# Nanobody mutations against an HMA domain-containing protein

The target is an HMA domain-containing protein from Synergistales.

Target sequence, possibly one domain of the protein: MPETGKKGGKAIMPLLVFSVPDMSCQHCVKRIREALSRAGVEADVSLETKTITTSANDPELIVRILDDAGYDALRQ

Starting nanobody, numbered sequentially along the chain: QVQLQESGGGLVQAGGSLRLSCVASGRISSANAFVWFRQAPGKERKFVAAIQGEQRIYAESVKGRFTISRDNAKNTVHLQMNSLKPEDTAVYYCHSLDFSLRMSYWGKGTQVTVSS

In silico complex, binder last:
């Protein structure tokens, strides 16, 4: 529970939320999860909200991974 | 096993305020992310706000009006909603994410109704 200071201390990677309007079915979810997994990205992929939530340093990488898999991702 | 319980919803006039709470039972790491979503009738569930550690993210439609906060001692996340508008009418859901365990949980939702 105690937080360390920001000076040279622990870094929590930025929390990122993306909307993925074209995520329309469980097959889409599977493709997106596989693409993220191949890139070593841990993420929550939700069909119900059509979102990806992750803690990562590079939001442009996430967009590129999704684009390569055929999906537009819009950072929230 | 984690369970989430939302409360604080209700009927309020436009311009009013409500404070939602989401209480988590079970083991919750301080590193978990919590996300509020909302769903209007016949619409998709939409992102509202998220918190992880000191980081807070808001949907553009609620910036400046809504504030998310977390009380780790009580395993509770709050959503303070000010300057409410009829378009804020929805069921509000709390969602908890544990990236390291790859587990996520949903609450049952709490209804917010804003009358004009």
């Amino acid at each position: 529970m105690p937080e360390t200071g920001k000076k040279g201390g622990k870094a929590i990677m930025p929390l990122l939320v993306f909307s993925v309007p074209d995520m329309s079915c469980q097959h889409c979810v599977k493709r997106i999860r596989e693409a993220l997994s191949r890139a070593g990205v841990e993420a929550d992929v939700s069909l119900e909200t059509k979102t990806i939530t992750t803690s990562a340093n590079d939001p442009e990488l996430i967009v590129r991974i999704l684009d390569d898999a055929g999906y537009d991702a819009l950072r929230q | 096993q984690v369970q989430l319980q939302e409360s604080g919803g209700g009927l309020v006039q436009a311009g009013g305020s409500l404070r939602l709470s989401c209480v988590a039972s079970g083991r919750i790491s301080s590193a978990n992310a919590f996300v509020w979503f909302r769903q209007a009738p016949g619409k998709e569930r939409k992102f509202v706000a998220a918190i992880q550690g000191e980081q807070r993210i808001y949907a553009e439609s609620v910036k400046g009006r809504f504030t998310i906060s977390r009380d780790n001692a009580k395993n509770t996340v709050h959503l303070q909603m000010n300057s409410l508008k009829p378009e804020d009418t929805a069921v509000y859901y709390c969602h908890s994410l544990d990236f390291s365990l790859r587990m996520s949980y949903w609450g049952k939702g709490t209804q917010v109704t804003v009358s004009s």

Every structure and binding outcome described here is predicted by computation, not measured.

## Mutant 1

Q: How does E54S + L97G, in the binder's CDR2 and CDR3, compare with the starting design?

A: It scores below the start, which remains the running best. The mutations remove a negative charge and a bulky hydrophobic side chain. Neither design can be placed reliably on the target, so contacts cannot explain the drop.

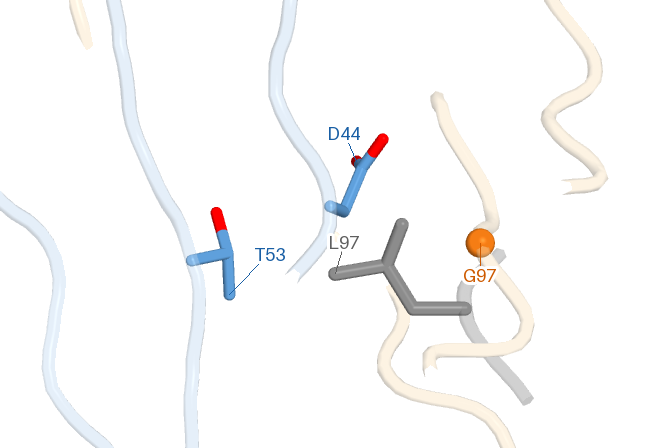
L97G near target Asp44 and Thr53, with the old side chain gray, the new one orange and target residues blue. Only one of the repeated predictions is pictured each time, with dashes for its possible hydrogen bonds; the discussion ignores those that don't recur across predictions.

## Mutant 2

Q: What happens with F99T in CDR3?

A: The mutant is inferior by the score and is dropped. A small polar side chain replaces an aromatic ring, but the binding mode is uncertain with either, leaving the cause unknown.

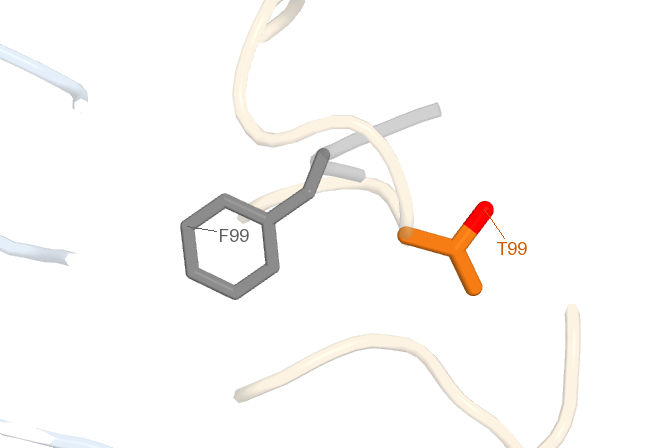
F99T, with the old binder laid onto the new pose and no target residue near enough to draw.

## Mutant 3

Q: How does I57L in CDR2 fare?

A: It scores about level with the start, which stays the running best. The swap changes branching while preserving size and hydrophobicity, and the position on the target remains unresolved.

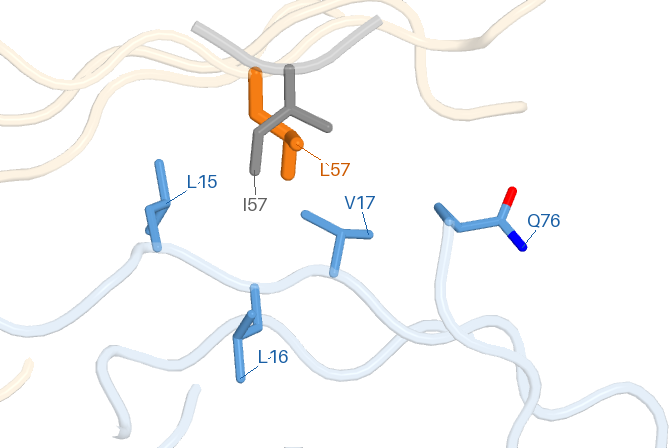
I57L with target Leu15, Leu16, Val17 and Gln76.

## Mutant 4

Q: What does L97A in CDR3 do?

A: It scores above the start and becomes the running best. The model now places the binder confidently, with its Ala97 against Asp44 on a target strand. A methyl group plausibly fits where leucine is too bulky. Glycine is smaller still and appears in the inferior mutant 1, but there it comes with E54S, so the comparison is not clean.

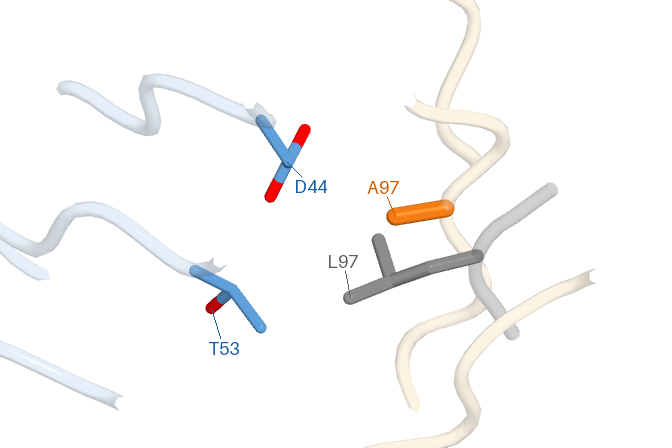
L97A with target Asp44 and Thr53.

## Mutant 5

Q: How does I57V + S100I, in CDR2 and CDR3, compare with the running best?

A: By the score it is inferior, and neither mutation is kept. Binder Ile57 lies across target Leu15, Leu16 and Val17, whereas the shorter valine reaches only Leu15. Binder Ser100 hydrogen-bonds to target Glu42, which isoleucine merely grazes. A bulky nonpolar group may be a poor neighbor for that carboxylate, but either mutation could contribute.

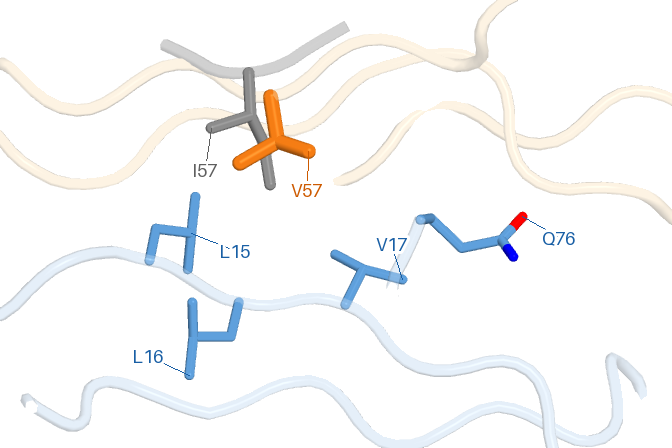
I57V with target Leu15, Leu16, Val17 and Gln76.

## Mutant 6

Q: What follows from F99R + R102N, both in CDR3?

A: This mutant falls far below the running best by the score and is discarded. Binder Phe99 covers target Leu15, Glu42 to Asp44 and Thr53 to Ser55, while binder Arg102 only brushes target Arg33 and Ser37. After the swap, the binder has no dependable placement. Losing the ring's broad contact is the likelier cause, though the pair cannot prove it.

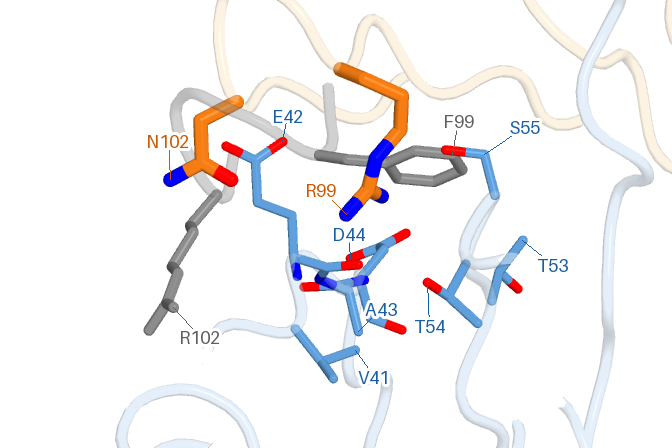
F99R + R102N with target Val41 to Asp44 and Thr53 to Ser55.

## Mutant 7

Q: Where does Q52R + Q55S, both in CDR2, stand?

A: It is superior by the score, so both mutations join Ala97 in the running best. Binder Arg52 does what the glutamine did, resting on target Leu15 and hydrogen-bonding to target Ser55. Binder Gln55 only skims target Ile12 to Leu15, but the serine replacing it hydrogen-bonds to the Leu15 backbone. That bond may help, though neither mutation is isolated. The gain comes despite a lost salt bridge between binder Glu44 and target Lys50.

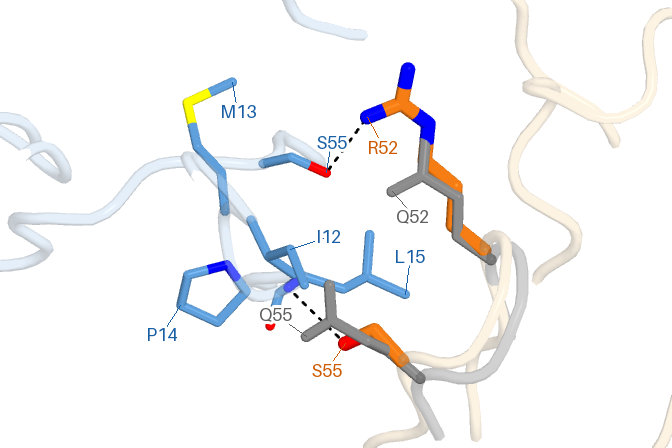
Q52R + Q55S with target Ile12, Met13, Pro14, Leu15 and Ser55.

## Mutant 8

Q: What is the effect of S55H + I57V in CDR2?

A: The pair scores above the running best and is carried forward. Binder position 55 trades its backbone hydrogen bond for a histidine ring lying along the target loop of Ile12, Met13 and Pro14. Binder Val57 again touches only target Leu15, giving up Leu16 and Val17. Covering the hydrophobic loop plausibly outweighs these losses, but the credit belongs to the pair.

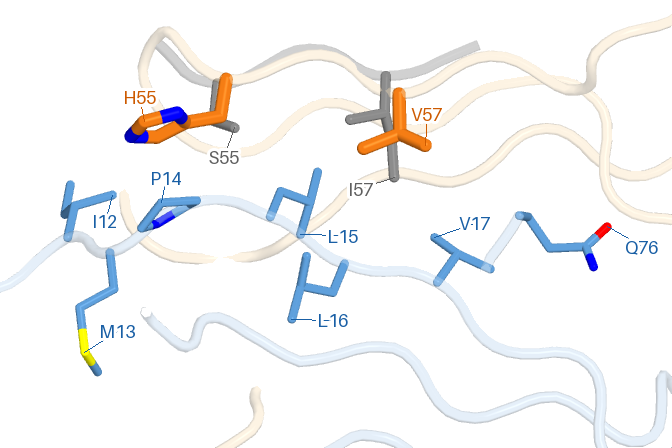
S55H + I57V with target Ile12 to Val17 and Gln76.

## Mutant 9

Q: How does S100A in CDR3 perform?

A: The score is essentially unchanged, and the running best keeps Ser100. Alanine has no hydroxyl to bond with target Glu42 and makes only faint contact with it. That hydrogen bond therefore seems to add little to predicted binding, perhaps because water can serve the glutamate equally well.

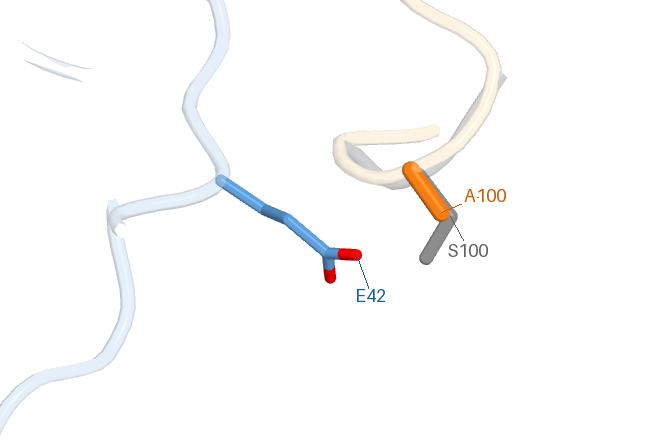
S100A with target Glu42.

## Mutant 10

Q: What comes of A50L + S100N, in CDR2 and CDR3?

A: It is far inferior by the score and is not kept. Binder Ala50 lightly touches target Leu15 and Val17, and binder Ser100 bonds to target Glu42, but the mutant's placement is uncertain. Since mutant 9 tolerates losing that bond, added bulk is a more likely cause, whether from leucine crowding the target strand or from asparagine.

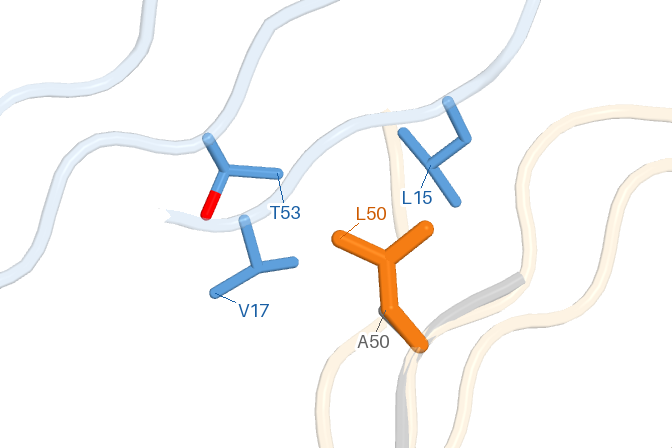
A50L, with the mutant laid onto the earlier design's pose, beside target Leu15, Val17 and Thr53.

## Mutant 11

Q: How does A97L + R102L in CDR3 turn out?

A: It scores far below the running best, which stands. Binder Ala97 sits against target Asp44, and binder Arg102 is at the fringe of target Arg33 and Ser37. With both leucines, the model no longer settles on a binding mode. This echoes the start and fits the idea that Leu97 is too large, though R102L may contribute.

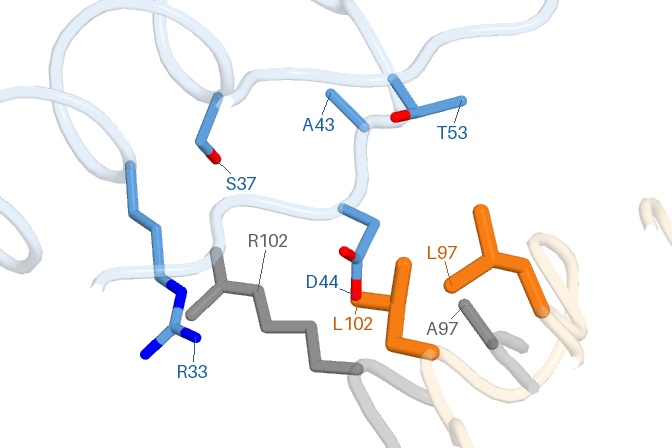
A97L + R102L with target Arg33, Ser37, Ala43, Asp44 and Thr53.

## Mutant 12

Q: What about F99Y + S104R, also in CDR3?

A: The score puts it far below the running best, and it is set aside. Binder Phe99 lies over target Glu42 to Asp44, Thr53 and Thr54, while binder Ser104 just reaches target Asp44. The mutant cannot be positioned with confidence. Tyrosine's hydroxyl may not fit the ring's site, or arginine may crowd the loop despite its suitable charge.

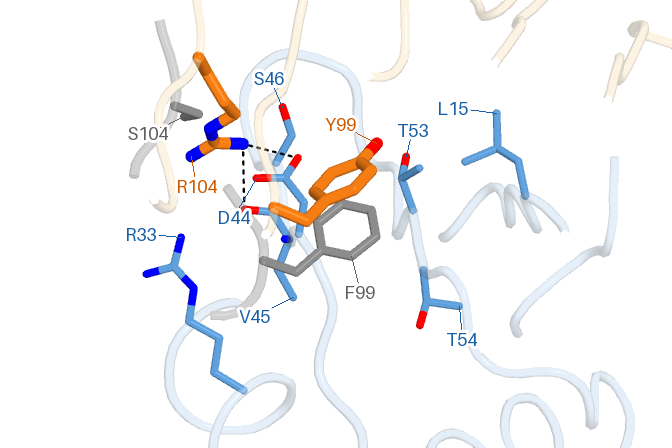
F99Y + S104R with target Leu15, Arg33, Asp44, Val45, Ser46, Thr53 and Thr54.

## Mutant 13

Q: What does R52I in CDR2 do?

A: The mutant is far inferior by the score, so Arg52 stays. Isoleucine keeps the contact with target Leu15 and adds Ile12, but cannot hydrogen-bond to target Ser55. New contacts from binder Ala50 to target Leu15 and binder Phe99 to target Ser55 do not compensate. Glutamine and arginine both make the bond, suggesting that this position needs a long side chain with a polar tip.

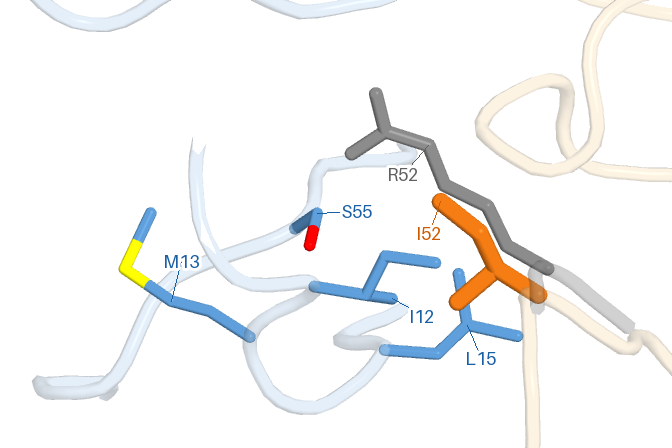
R52I with target Ile12, Met13, Leu15 and Ser55.

## Mutant 14

Q: How does H95R in CDR3 compare?

A: It scores above the running best and takes its place. Binder His95 hydrogen-bonds to target Asp44, and arginine turns that contact into a salt bridge. Histidine is mostly uncharged at neutral pH, so arginine's full positive charge probably suits the carboxylate better.

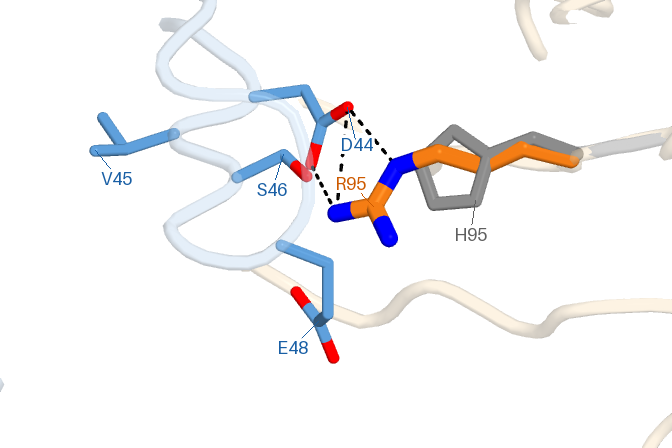
H95R with target Asp44, Val45, Ser46 and Glu48.

## Mutant 15

Q: What results from H55K + S104D, in CDR2 and CDR3?

A: It is far inferior to the running best by the score and is dropped. Binder His55 lines target Ile12 to Leu15, and binder Ser104 grazes target Asp44, but the mutant has no trustworthy placement. Lysine would bring charge to a hydrophobic loop, and aspartate would add negative charge near an acidic patch. Either could be responsible.

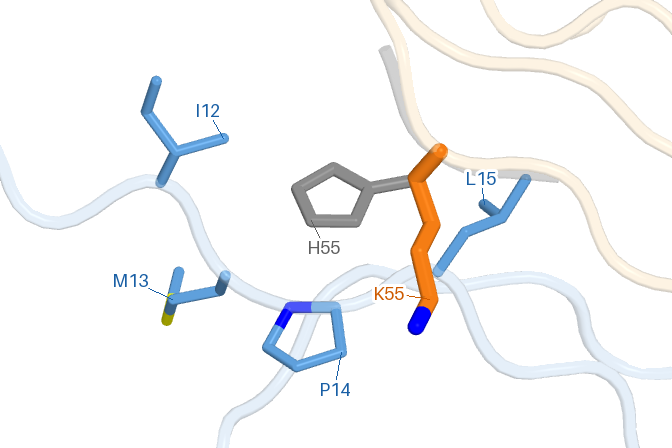
H55K, with the mutant laid onto the earlier design's pose, beside target Ile12 to Leu15.

## Mutant 16

Q: How does R102W + S104D in CDR3 fare?

A: This pair scores far below the running best and is not adopted. Binder Arg102 sits near the similarly positive target Arg33, and tryptophan replaces that possible repulsion with direct contact. However, binder Asp104 now lies near negatively charged target Glu48, and binder Ser100 loses its bond to target Glu42. Repulsion from Asp104 would fit mutant 15 too, but S104D is never tested alone.

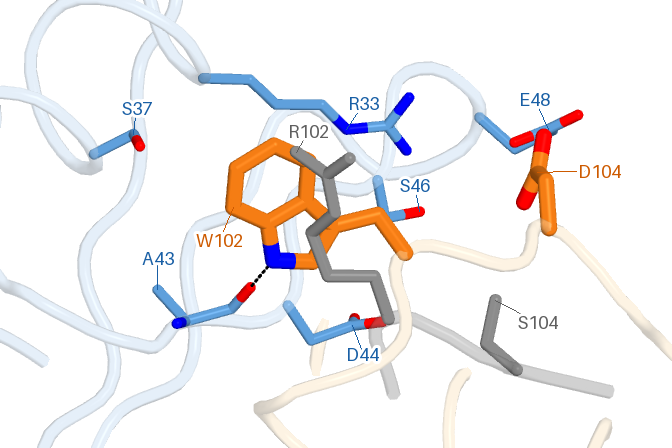
R102W + S104D with target Arg33, Ser37, Ala43, Asp44, Ser46 and Glu48.

## The best design

Mutant 14 is the best overall. It carries Q52R + Q55H + I57V + H95R + L97A, scores far above the start and has a confidently predicted interface.

Final sequence: QVQLQESGGGLVQAGGSLRLSCVASGRISSANAFVWFRQAPGKERKFVAAIRGEHRVYAESVKGRFTISRDNAKNTVHLQMNSLKPEDTAVYYCRSADFSLRMSYWGKGTQVTVSS

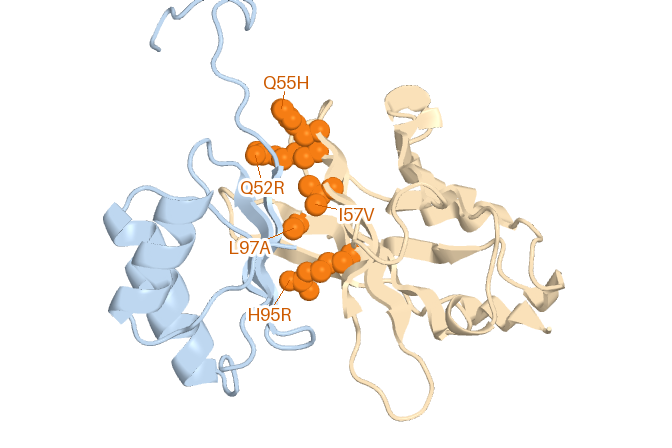
The final complex, with the target pale blue, the binder pale orange and side chains that differ from the start as orange spheres.

## What this target wants from a binder

In CDR3, the predictions favor a positive charge and a small neighbor at target Asp44, supplied by binder Arg95 and Ala97. Each improves the design as a single mutation. They also favor keeping binder Phe99 over target Glu42 to Asp44, Thr53 and Thr54. Binder position 100 accepts serine or alanine.

In CDR2, they favor a long hydrogen-bonding side chain such as binder Arg52, which spans target Leu15 and reaches target Ser55. With less certainty, they favor a histidine ring at binder 55 along target Ile12 to Leu15, together with a hydrophobic residue at 57. In the final model, binder Val57 touches target Leu15 and Val17.

The binder's framework completes the modelled interface through contacts that no mutation tests. Phe37 meets target Thr49 and Thr51, Arg45 meets Thr49, Phe47 meets Val17 and Gln76, and Trp106 meets Glu48 and Thr49.

The predictions disfavor leucine at binder 97, isoleucine at 52 and the tested replacements for Phe99. Paired mutations also caution against extra bulk at 50 or 100, lysine at 55, and aspartate or arginine at 104. Binder Arg102 remains close to target Arg33, but no mutant that replaces it scores above the running best.